Edits to a minibinder against a Cyprininae splicing factor

The target is serine/arginine-rich splicing factor 11-like from Cyprininae, possibly a single domain of it.

Target sequence: MTSSTNVIQVTNVSPSSTAEQMRTLFGFIGTIDELRLFPPDDSPLPVTSRVCFVKFHEPESVGVSQHLTNTVFVDRALIVVPFAEDRPTCFPAVNCYPLSCVSI

Starting binder sequence: GELEIIINVLKNIAESEKDSPSFDRKMKSFLRNIKKKLSKDEKKRVKKVLKKILKDNGVSEELRKEFIDILD

Here is the predicted structure of the unmutated complex.
């Protein structure tokens, strides 16, 4: 199913990546309305990867950002997909991102 | 760094979307956004590479000029 969205999910993000690094990278793709990196930079949880959600101002930026898939950023290749959920309460909340990236 | 990533995105758009009805819109949207973030020297490098990318992918001369003019 294809639906219009302004949000991407970025997975396979290095645990060393910061929200600022992600904001700089995806800022070249389009204007960012919101960005969340999970778990946060200072999380005590042991993680093997992070997940970043980016809300772009323009929906066209979602399609452009998918071209970053397989781009090595920091130490591993990013996976960028549209995030099909349009519920506003999901974007800023922890329960809207896959918990598999935080579980060991 | 970031300039190499930008160039790769330009290549990917031109190679995978040149026959798409959204090609013009996506390329222009991306070019307008990077224009705001690139220095004058970086714009010159991107223009040169973009001309080659577009020509190699068979984009018409008229459309190539439109895209390059966005970076001016």
């Amino acid at each position: 199913m294809t639906s219009s969205t302004n949000v991407i999910q970025v997975t396979n993000v290095s645990p060393s990546s910061t929200a600022e690094q992600m904001r700089t990278l995806f800022g070249f793709i389009g204007t960012i309305d919101e960005l969340r990196l999970f778990p946060p930079d200072d999380s005590p949880l042991p993680v093997t990867s992070r997940v970043c959600f980016v809300k772009f101002h323009e929906p066209e930026s979602v399609g452009v950002s998918q071209h970053l898939t397989n781009t090595v950023f920091v130490d591993r290749a990013l996976i960028v997909v549209p995030f099909a959920e349009d519920r506003p309460t999901c974007f800023p909340a922890v329960n809207c991102y896959p918990l598999s990236c935080v579980s060991i | 760094g970031e300039l190499e990533i930008i160039i790769n995105v330009l290549k990917n758009i031109a190679e995978s979307e040149k026959d798409s009805p959204s090609f013009d819109r996506k390329m222009k949207s991306f070019l307008r956004n990077i224009k705001k973030k690139l220095s004058k020297d970086e714009k010159k490098r991107v223009k040169k590479v973009l001309k080659k990318i577009l020509k190699d992918n068979g984009v018409s001369e008229e459309l190539r000029k439109e895209f390059i003019d966005i970076l001016d």

All structures and outcomes here come from computed predictions, not laboratory measurements.

The first candidate makes the edit V9Q in helix 1 of the starting binder, where valine rests against the target's L68. How does glutamine compare?

Result: It is computed to be strongly unfavorable, and the binder can no longer be placed reliably on the target. A polar amide probably suits this hydrophobic spot poorly.

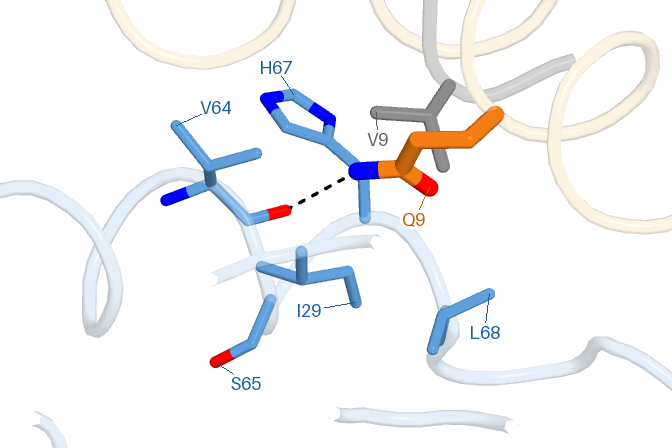
V9Q near target V64, H67 and L68, with the old side chain gray, the new one orange and target residues blue. Only one of the repeated predictions is pictured each time, with dashes for its possible hydrogen bonds; some don't hold up in repeat predictions, and the text doesn't count them.

Binder S16, in helix 1, only grazes the target's H67. What does S16H do?

Result: The edit is predicted to be neutral. Histidine also just brushes H67, so its extra bulk seems to go unused.

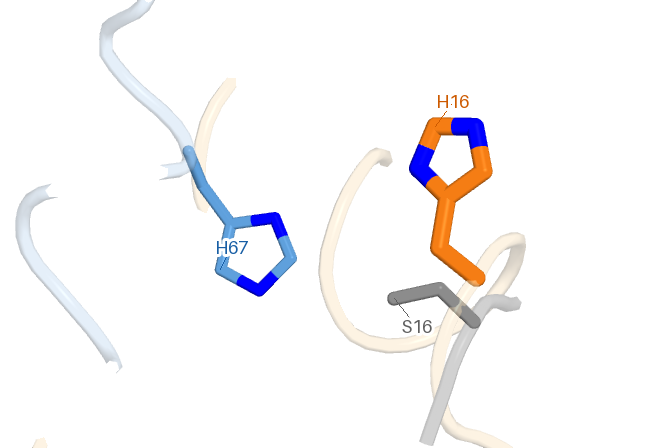
S16H beside target H67.

In helix 2, binder I34 makes only glancing contact with the target's F28. How does its isomer fare in I34L?

Result: This candidate is far superior by the score and becomes the baseline. L34 settles against F28, likely because branching farther from the backbone fits the ring better. Elsewhere, binder V9 gains contact with target H67, I13 with V64, and S29 hydrogen-bonds to E58.

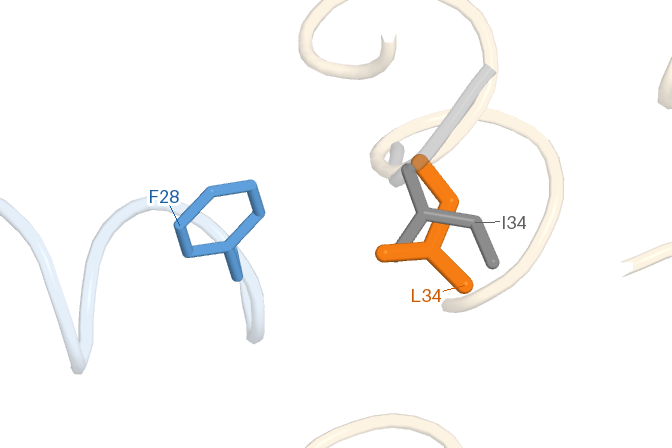
I34L beside target F28.

Binder I6 in helix 1 touches the target's F28, and F30 in helix 2 lies against its I29 and V64. What follows from I6L with F30Y?

Result: The pair is predicted to be neutral and is not kept. Both new residues retain the old partners, although binder E2, I5 and V9 each lose a contact. Similar hydrophobic shapes appear to be tolerated.

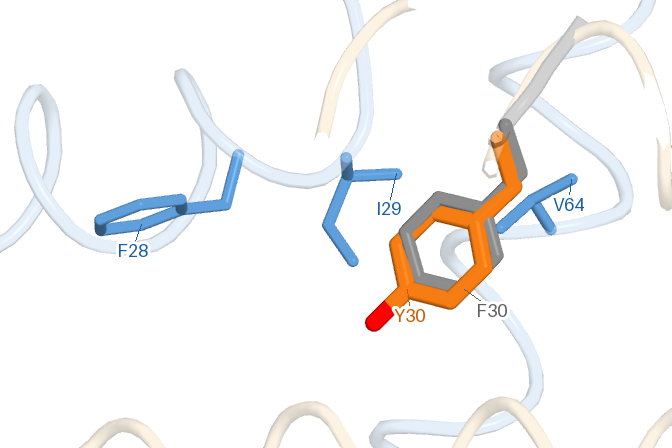
F30Y with target F28, I29 and V64.

Binder N12 in helix 1 leans on the target's H67, while S29 in helix 2 hydrogen-bonds to its E58. How do N12D and S29V perform together?

Result: They are predicted to be beneficial, and both join I34L in the baseline. D12 adds a hydrogen bond to H67, plausibly because a carboxylate is a good acceptor. V29 trades serine's hydrogen bond for packing against target E58 and E60. Either edit, or both, could explain the gain.

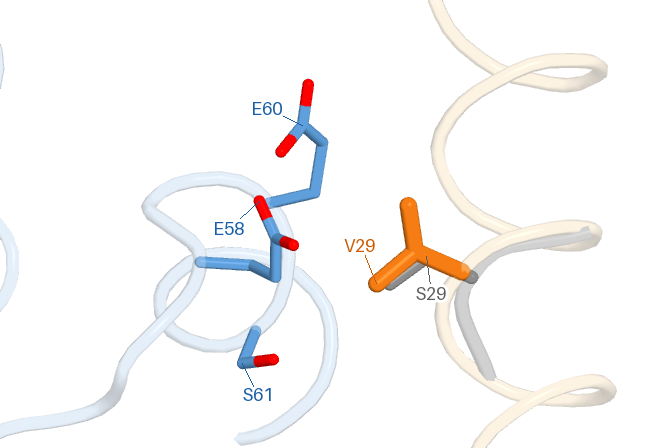
S29V with target E58, E60 and S61.

Binder I13 in helix 1 contacts the target's V64 and H67, while K55 in helix 3 has no lasting partner on the target. What comes of I13L with K55R?

Result: Predicted binding is essentially unchanged, so the baseline stands. L13 keeps H67 but loses V64, and R55 remains uninvolved. Binder K26 shifts from target G63 to E60.

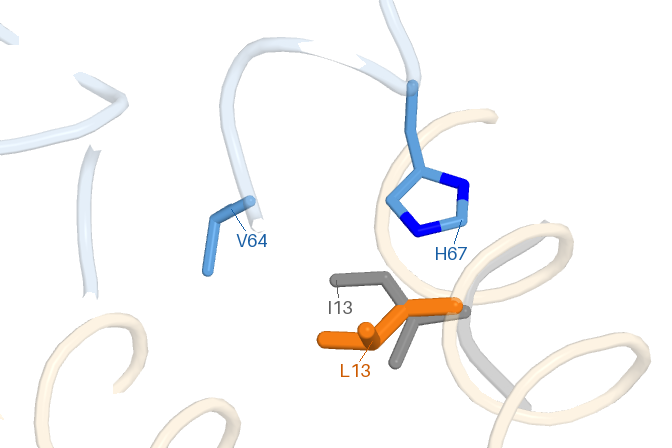
I13L with target V64 and H67.

Binder E17, in helix 1, touches the target's H67 and hydrogen-bonds to it. What is the effect of E17I?

Result: The edit is predicted to diminish binding sharply. Isoleucine cannot form that bond and makes no stable target contact. Binder N33 also loses its bonds to the backbone of target G27 and F28. New polar links from binder R32 and N33 to target E58 apparently cannot compensate.

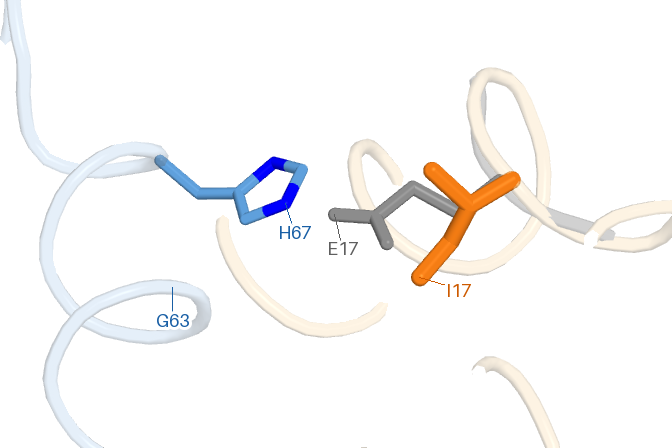
E17I near target G63 and H67.

In helix 2, binder R25 forms a salt bridge with the target's E60. What happens when R25E reverses the charge?

Result: The reversal is computed to be neutral and is not adopted. E25 still lies against E60 despite their like charges. The salt bridge seems to contribute little, perhaps because water screens it.

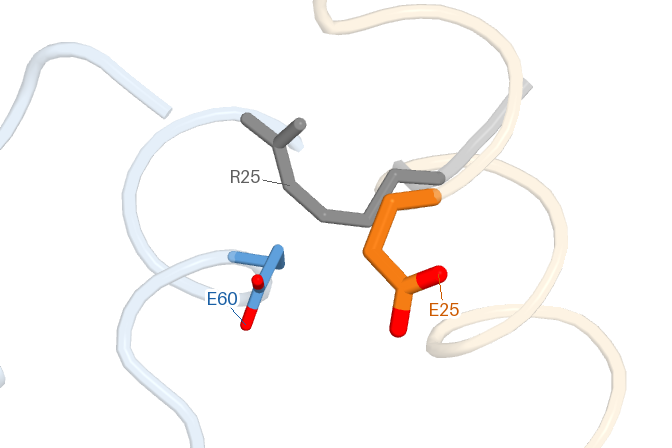
R25E beside target E60.

Binder N33 in helix 2 touches the target's G30 and hydrogen-bonds to the backbone of G27, F28 and T31, as well as to the T31 side chain. How does N33Y compare?

Result: It is far inferior by the score. Tyrosine spreads across target G27 through T31 and bonds to the backbone of G27 and G30, but the bonds to F28 and T31 vanish. Asparagine's compact amide, both donor and acceptor, probably fits this end of the target helix better than a bulky ring.

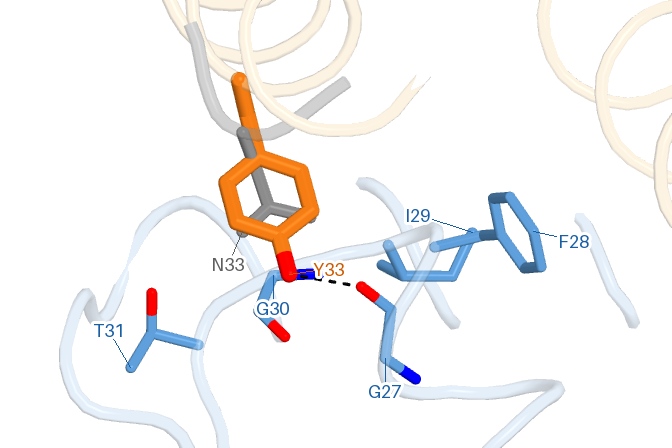
N33Y with target G27 through T31.

Does I6V, which shortens a helix 1 side chain resting on the target's F28, make a difference?

Result: It is predicted to be neutral and is set aside. Valine still reaches F28, suggesting some latitude in size here.

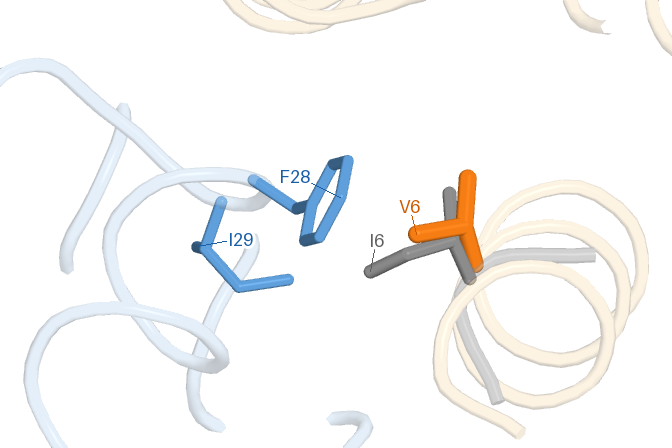
I6V with target F28 and I29.

Another candidate combines I13L, at the binder's contact with target V64 and H67, with K52E, at a helix 3 site lacking any consistent target contact. What is the outcome?

Result: The score hardly moves, and neither edit is kept. L13 again holds H67 and releases V64, while E52 finds no partner. Both I13L candidates suggest that leucine is an adequate substitute.

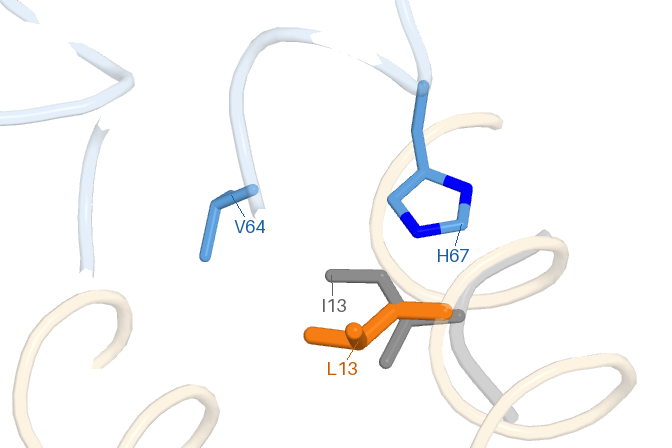
I13L beside target V64 and H67.

Binder I6 and L34 both contact the target's F28, from helices 1 and 2. What do I6R and L34M do together?

Result: The combination is computed to be highly unfavorable. R6 still touches F28, but M34 exchanges leucine's packing for a backbone-to-backbone hydrogen bond with it. Binder E2, V9 and I13 lose contacts too. A charge beside the ring, the loss of leucine's shape, or both may be responsible.

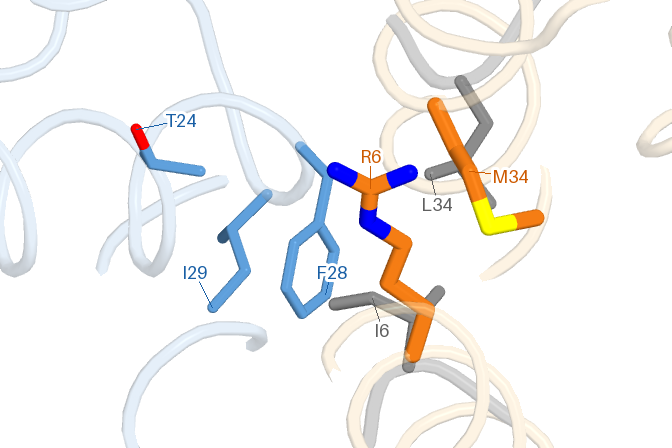
I6R and L34M with target T24, F28 and I29.

In helix 2, binder V29 sits against the target's E58 and E60, while L31 has no regular target contact. How does V29F with L31A fare?

Result: This candidate is predicted to be deleterious. F29 additionally reaches target S61 and V64, and A31 stays out of contact. Binder D12 loses packing with target H67, I13 loses V64, and N33 loses its bond to the T31 backbone. The ring may displace the binder, or alanine may weaken its core; the effects cannot be separated.

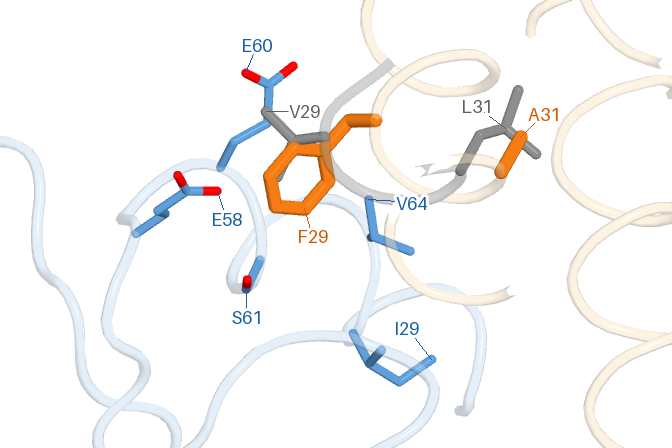
V29F and L31A, with target E58, E60, S61 and V64.

Binder E2 in helix 1 touches the target's F28, and K26 in helix 2 meets its G63 and V64. What do E2M and K26E bring?

Result: They are predicted to be neutral, leaving the baseline in place. M2 contacts target T24, L25, F28 and F73, while E26 adds E60 to the old partners. A hydrophobic gain might be offset by neighboring negative charges, or neither edit may matter much.

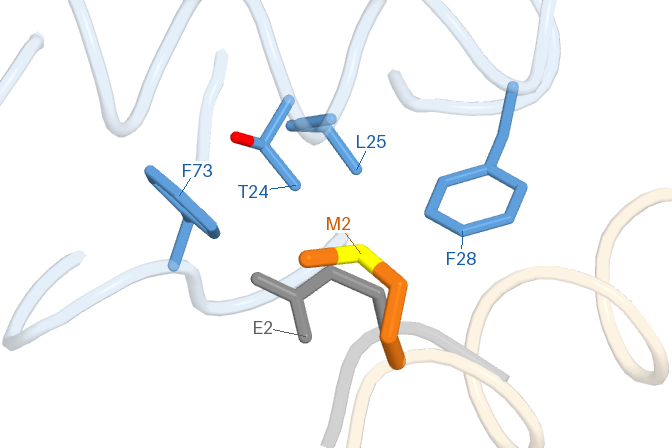
E2M with target T24, L25, F28 and F73.

Binder E17 hydrogen-bonds to the target's H67, and F30 covers its I29 and V64. How does E17V with F30L compare?

Result: The pair is predicted to be severely deleterious. L30 keeps both partners, but V17 loses hold of H67, and binder R25 loses its salt bridge. The resemblance to E17I points to the missing glutamate, though F30L may contribute.

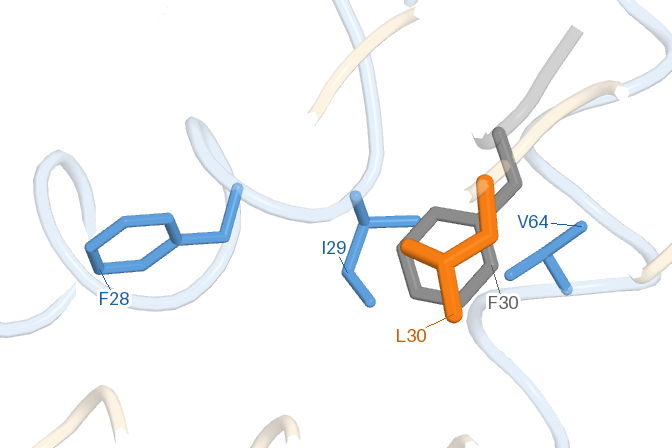
F30L with target F28, I29 and V64.

In the baseline, binder V9 nestles among the target's I29, H67 and L68. What does V9W do?

Result: Tryptophan is computed to be strongly unfavorable. It keeps I29 and L68 and reaches target L25, but loses H67, while binder I13, K26 and V29 each give up a contact. The ring is probably too large. Together with V9Q, this suggests a site suited to something both small and nonpolar.

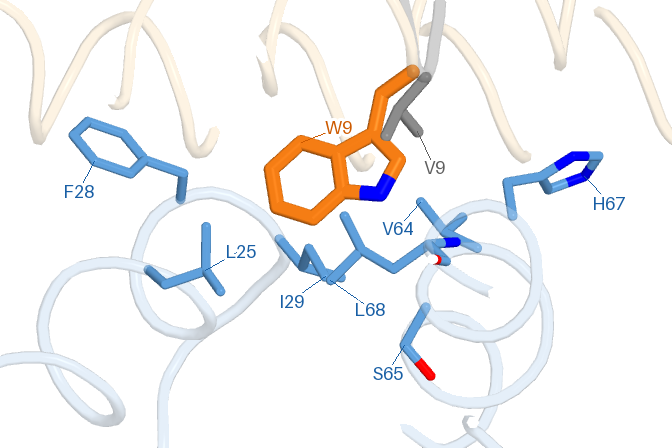
V9W with target L25, I29, H67 and L68.

The best design overall carries N12D, S29V and I34L, and is far superior to the start by the score, with a confidently predicted interface.

Final binder sequence: GELEIIINVLKDIAESEKDSPSFDRKMKVFLRNLKKKLSKDEKKRVKKVLKKILKDNGVSEELRKEFIDILD

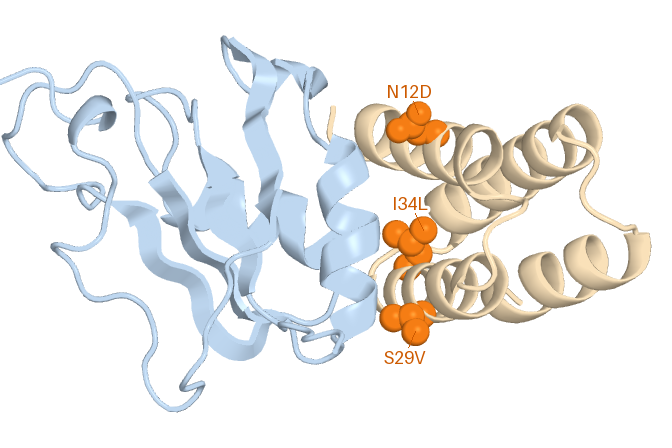
The final complex, with the target pale blue, the binder pale orange and side chains that differ from the start as orange spheres.

For this target, the predictions favor well-fitted hydrophobic side chains from binder helices 1 and 2 against its F28, I29, V64 and L68. That means leucine at binder position 34, small valine at 9, aliphatic residues at 6 and 13, and phenylalanine or tyrosine at 30. They also favor polar partners around that patch: binder E17 for target H67, and N33 for the backbone from G27 to T31. Binder D12 and V29 are favored as a pair.

The predictions argue against polarity or bulk at binder position 9, aliphatic replacements at 17 and a large ring at 33, and against the pairs I6R with L34M and V29F with L31A. The edits tried at 16, at 25 and in helix 3 show little effect, and extra contacts alone do not ensure stronger predicted binding.